# Minibinder variants against adenylyl-sulfate kinase

The target was adenylyl-sulfate kinase from Actinomycetes.

Target sequence: MRPLEFDAVWINGSVGTGKTTTAEAVGAELERLGVPGAVIDVDWLRRAWPAPAGDRFNEALARANIRAIAANFREHGARVIVSAGVIEAAAELGLVSDALAARRMLHVLLTLDPVVAAARLQARHGEDAGLEWHLRRHPELAGILDRAGFKDEVVVDTTRLSPDAAARAIVARVFPPTGTRITE

Starting binder sequence: MTERERYRRLFIRAVRRMERFKYSHDPDSPAVQLIFDALDRYNRKNPGLPNYEAVYRFVDSAINKAEELERS

In silico complex, binder last:
Amino acid sequence: MRPLEFDAVWINGSVGTGKTTTAEAVGAELERLGVPGAVIDVDWLRRAWPAPAGDRFNEALARANIRAIAANFREHGARVIVSAGVIEAAAELGLVSDALAARRMLHVLLTLDPVVAAARLQARHGEDAGLEWHLRRHPELAGILDRAGFKDEVVVDTTRLSPDAAARAIVARVFPPTGTRITE
Amino acid sequence: MTERERYRRLFIRAVRRMERFKYSHDPDSPAVQLIFDALDRYNRKNPGLPNYEAVYRFVDSAINKAEELERS
Repeated sequence: MRPLEFDAVWINGSVGTGKTTTAEAVGAELERLGVPGAVIDVDWLRRAWPAPAGDRFNEALARANIRAIAANFREHGARVIVSAGVIEAAAELGLVSDALAARRMLHVLLTLDPVVAAARLQARHGEDAGLEWHLRRHPELAGILDRAGFKDEVVVDTTRLSPDAAARAIVARVFPPTGTRITE
Repeated sequence: MTERERYRRLFIRAVRRMERFKYSHDPDSPAVQLIFDALDRYNRKNPGLPNYEAVYRFVDSAINKAEELERS
């Protein structure tokens, strides 16, 4: 069995950058390589209402759900858990890594050109109130993530890379570097 | 169909054409770099929500120039 550098991958990025699509592509590439794994869409784990004061996105609830779900996936044999979700602050990375019971988590930050983001959001949402919110939110959140002070993130520019190309680049990082460890 | 909706659809189509072009070419080629440089320049000058007609015309022009450069 091929050694793994990371047992968790977190796909972060603003709205419209393709977090879920990228996480699914990473999962598909791991499956193709015979690496047991699982994929989590964190947005589905925060969809409860009302949200408590001071935690409008249900971050605490999402982590509790991640902890339960990750335990089940690990027991089922998953070696790598791929999660798609927004992390706005560097301090939260440790909290989600703990919830995933991760030995080492690879943090991927997706970026996207604002014009391309606007076009993708418009194609997805149509002309409803959700569209207006997402168009304003994308640059706002991209700025928050840029200023978050993350230390070890791998930046993946989805303007330049297709989802499949991004997934291959990310999965290459899940294994130890060639020439410095056991090769397979 | 309203004029706003027509330009919205034209804009979406133009960006998709641009994406197909750059995915089918060397990302380091002068033509693809022309697209990235143009997007950077547009974004510096236009920080708000896009006017569909204006952004469509910009994207359409950028992809046409990139295709012309590839042919030369």

All structures and effects described here were computed, not determined by experiment.

## 1. Arg8Tyr

Arg8Tyr, in the binder's first helix, was expected to hurt relative to the starting design, which served as the baseline. Arg8 had packed against the target's Glu127, formed a salt bridge with it and hydrogen-bonded to the backbone of target Gln122. The variant could not be placed on the target with confidence, probably because a neutral ring cannot replace arginine's flexible reach and positive charge.

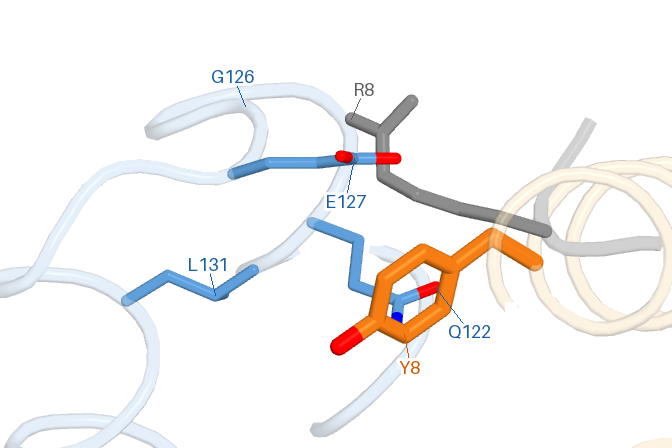
Arg8Tyr, with the old side chain in gray, the new one in orange, and target residues Gln122, Gly126, Glu127 and Leu131 in blue. Only one of the repeated predictions is pictured each time, with dashes for its possible hydrogen bonds; the discussion ignores those that don't recur across predictions.

## 2. Gln33Tyr

With Gln33Tyr in helix 2, the design was less likely to bind, by the model. Gln33 had only grazed the target's Arg160, yet the tyrosine variant had no reliable predicted binding position. So faint an original contact did not explain the result, and the baseline stayed as it was.

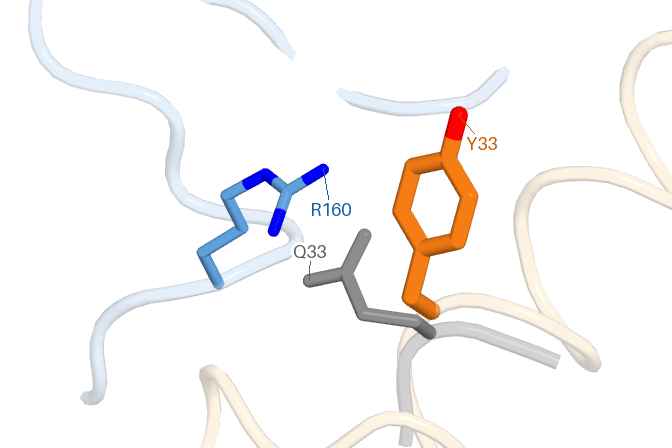
Gln33Tyr near target Arg160, with the variant laid onto the earlier design's pose.

## 3. Asn43Lys

The helix 2 mutation Asn43Lys was expected to hurt and was not kept. Asn43 had hydrogen-bonded to the target's Asp113 and rested against the neighboring Pro114, whereas lysine left the arrangement of the complex uncertain. A positive charge near an aspartate might look attractive, but the site seemed to need asparagine's short reach and hydrogen-bonding geometry.

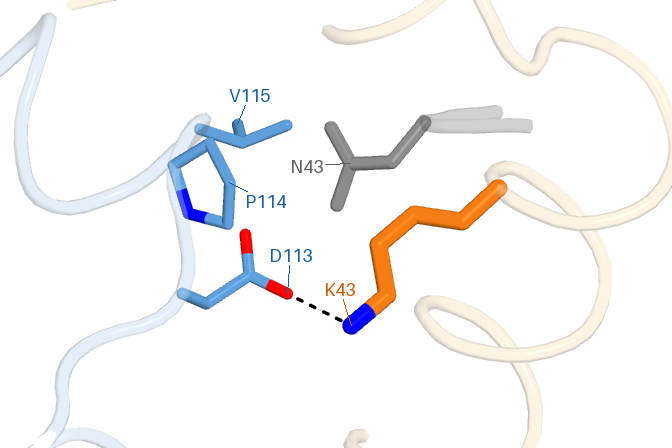
Asn43Lys with target residues Asp113, Pro114 and Val115.

## 4. Leu39Lys

By the model, Leu39Lys in helix 2 made binding less likely. Leucine had lain against the target's Asp113 and Val115, and no well-defined complex emerged with lysine in its place. Any attraction to Asp113 apparently failed to make up for losing a branched, nonpolar side chain, so leucine stayed.

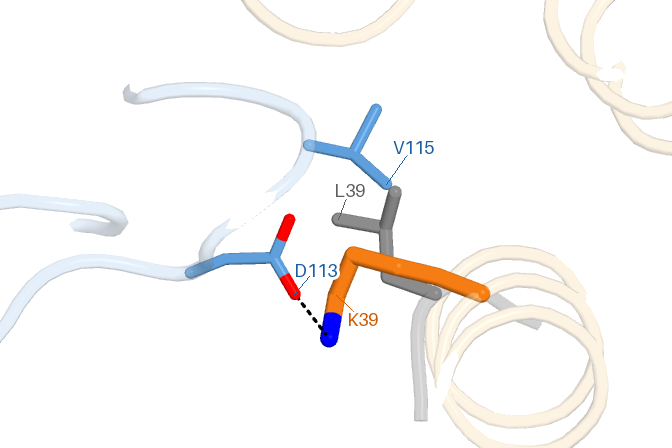
Leu39Lys beside the target's Asp113 and Val115.

## 5. Glu19Tyr

Glu19Tyr, in helix 1, was expected to hurt. The baseline's glutamate formed a salt bridge with the target's Arg120, while the variant found no convincing position on the target. Tyrosine can make hydrogen bonds but normally carries no charge, so loss of the ion pair was the likely cause. Glu19 was retained.

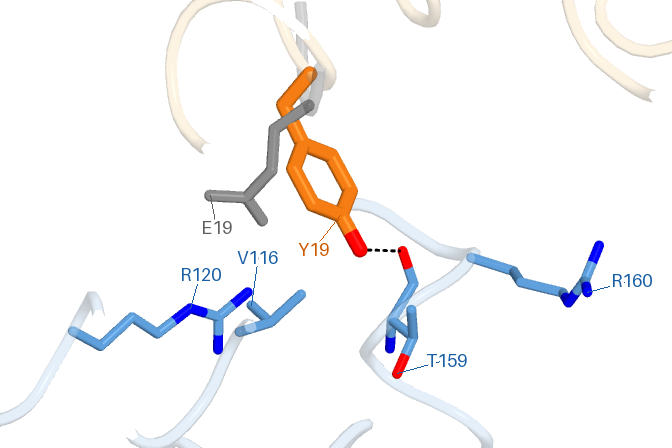
Glu19Tyr with target residues Val116, Arg120, Thr159 and Arg160.

## 6. Leu39Ala

The Leu39Ala variant was less likely to bind than the baseline, according to the model. Alanine removed most of the helix 2 side chain that had met the target's Asp113 and Val115, and the binder's placement became doubtful. Taken with the lysine variant, this suggested that the position needed enough nonpolar bulk to fill the space between the two proteins.

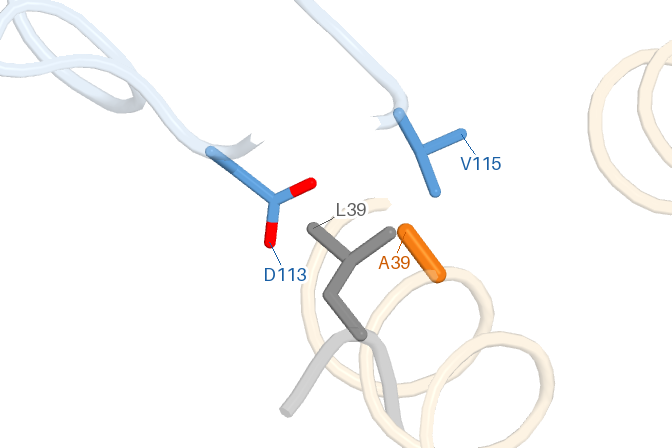
Leu39Ala next to target residues Asp113 and Val115.

## 7. Phe36Glu

Phe36Glu, in helix 2, was expected to make little difference. Glutamate lay against the target's Arg160 as phenylalanine had, without forming a salt bridge. Elsewhere, the binder's Arg8 gained a hydrogen bond to the backbone of target Gly126. The Arg160 contact did not seem to require an aromatic ring, but with no clear gain the baseline kept Phe36.

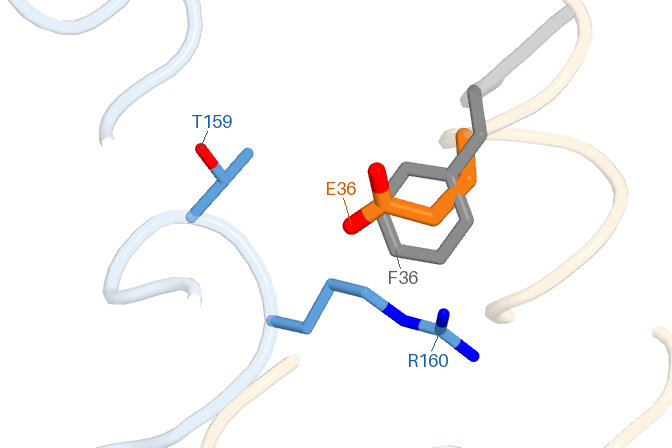
Phe36Glu with the target's Thr159 and Arg160.

## 8. Arg8Leu

Binding became less likely, by the model, with Arg8Leu in helix 1. Leucine's side chain could supply neither the salt bridge to target Glu127 nor the hydrogen bond to the backbone of target Gln122, and the predicted complex was unreliable. Both an aromatic and an aliphatic replacement had now fared worse, which pointed to arginine's polar tip as the important feature.

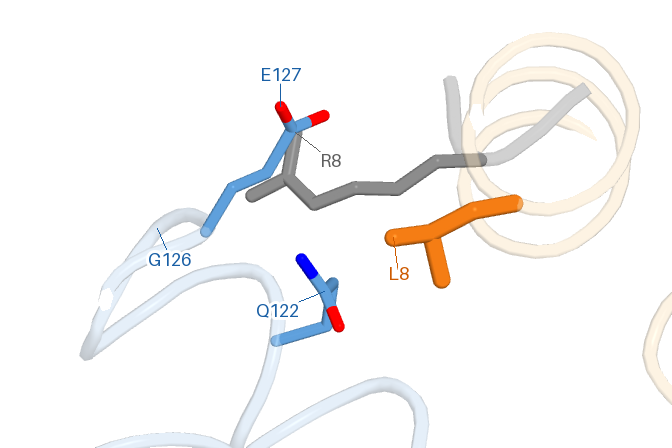
Arg8Leu with target residues Gln122, Gly126 and Glu127.

## 9. Phe11Val

Phe11Val, also in helix 1, was expected to hurt and was set aside. The phenylalanine ring had covered Val115, Ala118, Ala119 and Gln122 along a target helix. With valine, the model could not settle on how the proteins met. Small alanines leave room for a large partner, and valine, although hydrophobic, was probably too short to span this surface.

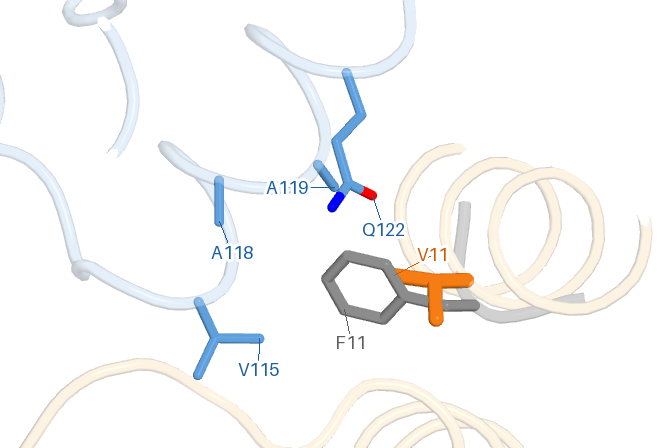
Phe11Val with the target's Val115, Ala118, Ala119 and Gln122.

## 10. Arg4Lys

Near the start of helix 1, Arg4Lys left the design about as likely to bind as before, by the model. Arg4 had formed a salt bridge with the target's Glu127, whereas lysine made no lasting contact. That bridge appeared dispensable, perhaps because the binder's Arg8 already paired with the same glutamate. The mutation was not carried forward.

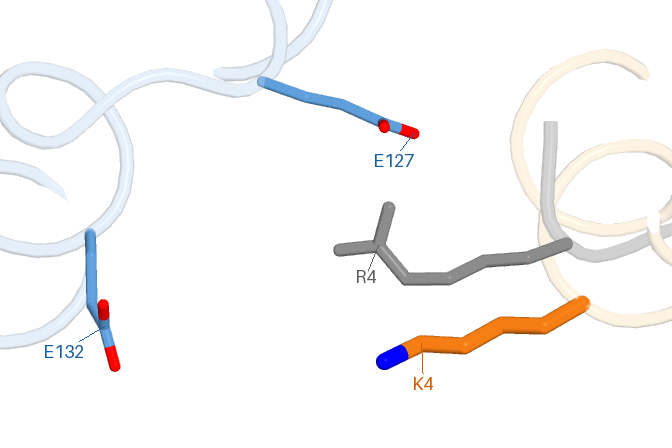
Arg4Lys with target residues Glu127 and Glu132.

## 11. Glu19Trp

The helix 1 mutation Glu19Trp was expected to hurt. It removed the charge that had paired with the target's Arg120, and no trustworthy binding arrangement was predicted. Aromatic rings can stack against arginine, but neither tryptophan nor tyrosine stood in for glutamate here. The salt bridge again seemed to matter, and Glu19 stayed.

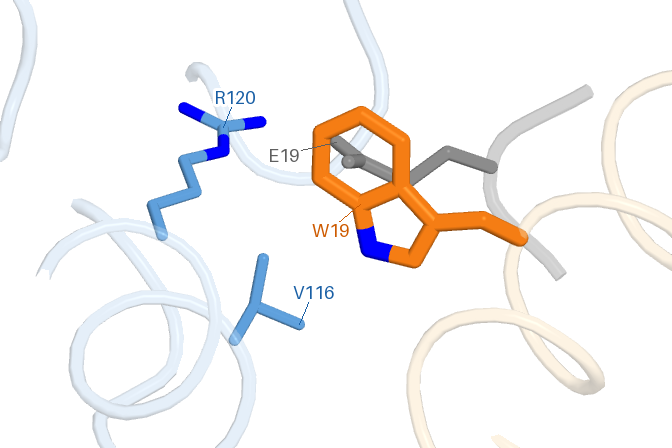
Glu19Trp beside the target's Val116 and Arg120.

## 12. Ile12Leu

Ile12Leu, in helix 1, was expected neither to help nor to hurt. Isoleucine had touched the target's Gln122 and Ala123, while leucine touched Ala119 and Gln122. The binder's Phe11 also lost contact with target Val115, and binder Lys22 came close to the like-charged target Arg120. The interface seemed to tolerate either of these equally sized side chains, and the baseline kept isoleucine.

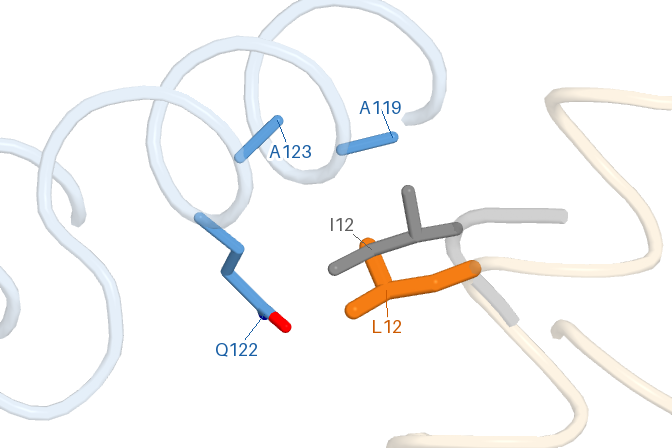
Ile12Leu with target residues Ala119, Gln122 and Ala123.

## 13. Asn43Gly

The model rated the Asn43Gly variant less likely to bind. Glycine left no side chain to hydrogen-bond with the target's Asp113 or lean on its Pro114, and the binder's position was poorly defined. The missing contacts were a plausible cause, although glycine's flexibility may also have loosened helix 2.

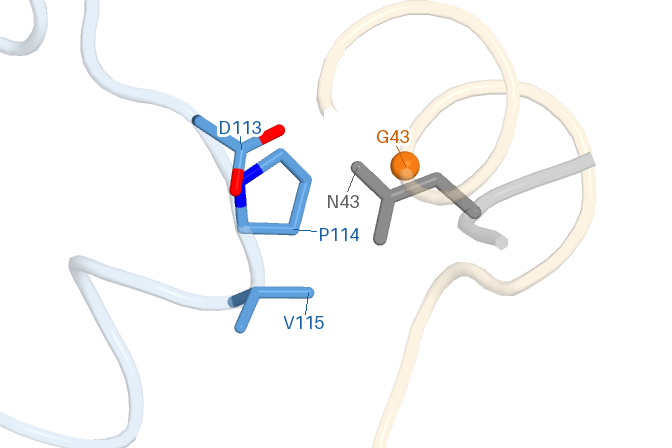
Asn43Gly with the target's Asp113, Pro114 and Val115.

## 14. Asn43Ile

Asn43Ile was expected to hurt, leaving the starting design as the baseline. Isoleucine offered nonpolar surface for the target's Pro114 but no side-chain hydrogen bond for its Asp113, and the variant did not dock convincingly. Lysine, glycine and isoleucine had all fallen short, which suggested that this helix 2 site favored a compact polar amide.

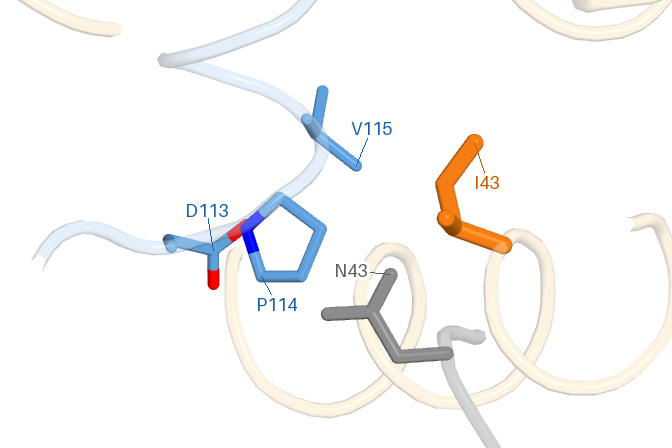
Asn43Ile alongside target residues Asp113, Pro114 and Val115.

## 15. Tyr42Phe

Tyr42Phe, in helix 2, was expected to help, and this variant became the baseline. Both rings packed against the target's Val115, so the contacts alone did not account for the gain. The mutation removed only a hydroxyl group, and one possible reading was that a wholly nonpolar ring better suited the surroundings of that valine.

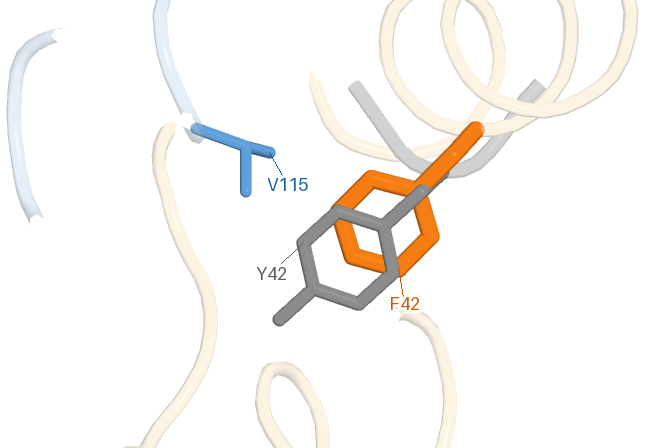
Tyr42Phe beside target Val115.

## 16. Tyr52Leu

Adding Tyr52Leu in helix 3 made the design far more likely to bind, by the model, and it was carried forward with Tyr42Phe. Tyrosine had pressed against the target's Gln122 and hydrogen-bonded to it, whereas leucine only brushed that residue. The lost contacts did not explain so large a gain. The bulky ring may have crowded Gln122 or held it in a position that suited the rest of the interface poorly.

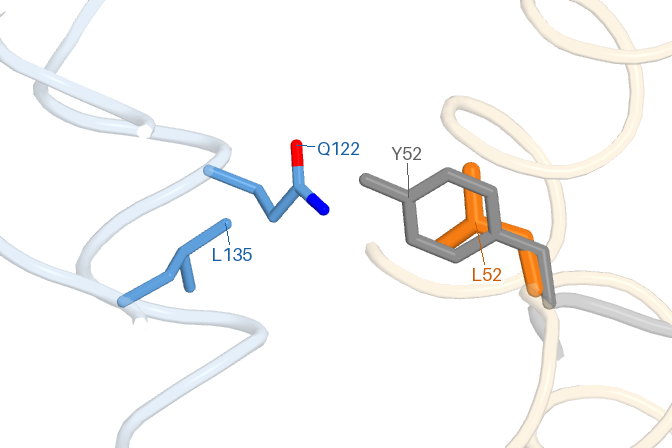
Tyr52Leu with target residues Gln122 and Leu135.

## 17. Val55Met

Val55Met, also in helix 3, was expected to help and joined the two mutations already in the baseline. Val55 had by then made only marginal contact with the target's Val115, and methionine made no consistent target contact. The binder's Leu39 also lost its contact with Val115. These changes offered no direct explanation, though the longer, flexible methionine might have improved packing within the binder.

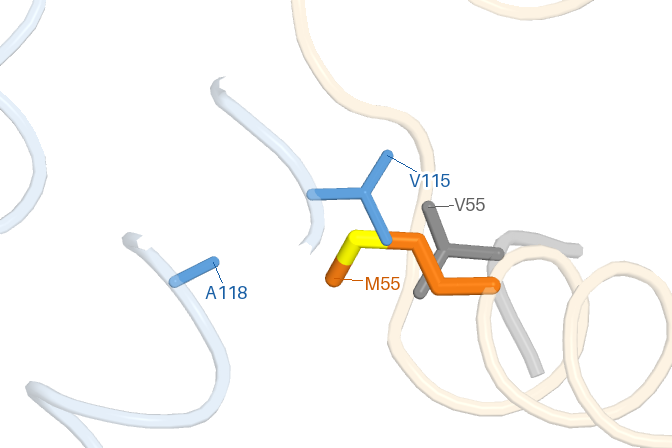
Val55Met with the target's Val115 and Ala118.

## 18. Leu52Tyr

Leu52Tyr, which put the original residue back in helix 3, was expected to hurt greatly and was not kept. Where leucine had scarcely reached the target's Gln122, tyrosine regained both the packing and the hydrogen bond. The strong predicted preference for leucine therefore held with either valine or methionine at binder position 55, and showed that an added hydrogen bond need not mean a better design.

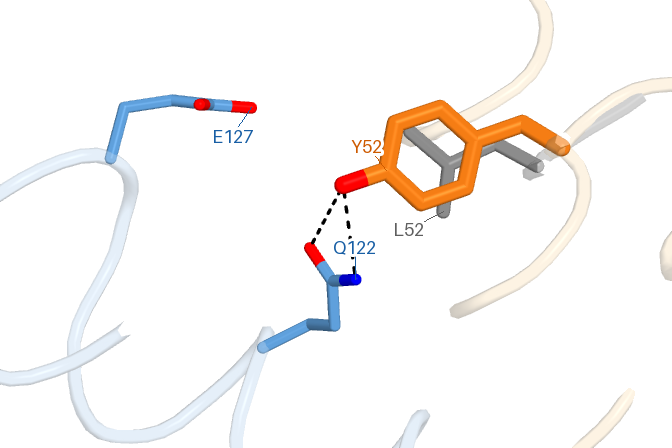
Leu52Tyr with target residues Gln122 and Glu127.

## Final design

The best design combined Tyr42Phe, Tyr52Leu and Val55Met. By the model, it was far more likely to bind than the starting design, and its interface was predicted with confidence.

Final binder sequence: MTERERYRRLFIRAVRRMERFKYSHDPDSPAVQLIFDALDRFNRKNPGLPNLEAMYRFVDSAINKAEELERS

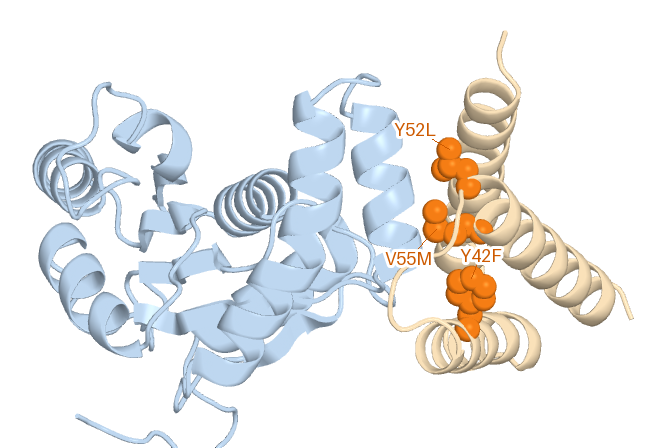
The whole final complex, with the target in pale blue, the binder in pale orange, and the side chains that differ from the start as orange spheres.

## What the predictions favored

The predictions favored three polar anchors on the binder: a long, positive arginine at position 8 for target Glu127 and Gln122, a negative glutamate at 19 for target Arg120, and a compact asparagine at 43 for target Asp113 and Pro114. Every replacement tried at these positions was expected to hurt.

Alongside them, the model preferred nonpolar bulk. In the final binder, Phe11 covered the target's Val115, Ala118 and Ala119, Leu39 lay against target Asp113, and Phe42 met target Val115. In helix 3, leucine over tyrosine at 52 gave the largest predicted gain, and methionine over valine at 55 added to it, although neither made much direct contact. Binder positions 4, 12 and 36 each tolerated the one substitution tried.

The binder changes to avoid, on these predictions, were removing the charge at 8 or 19, replacing the amide at 43, shrinking the side chain at 11 or 39, offering the target's Asp113 a lysine from 39 or 43, and placing tyrosine at 33, 42 or, above all, 52.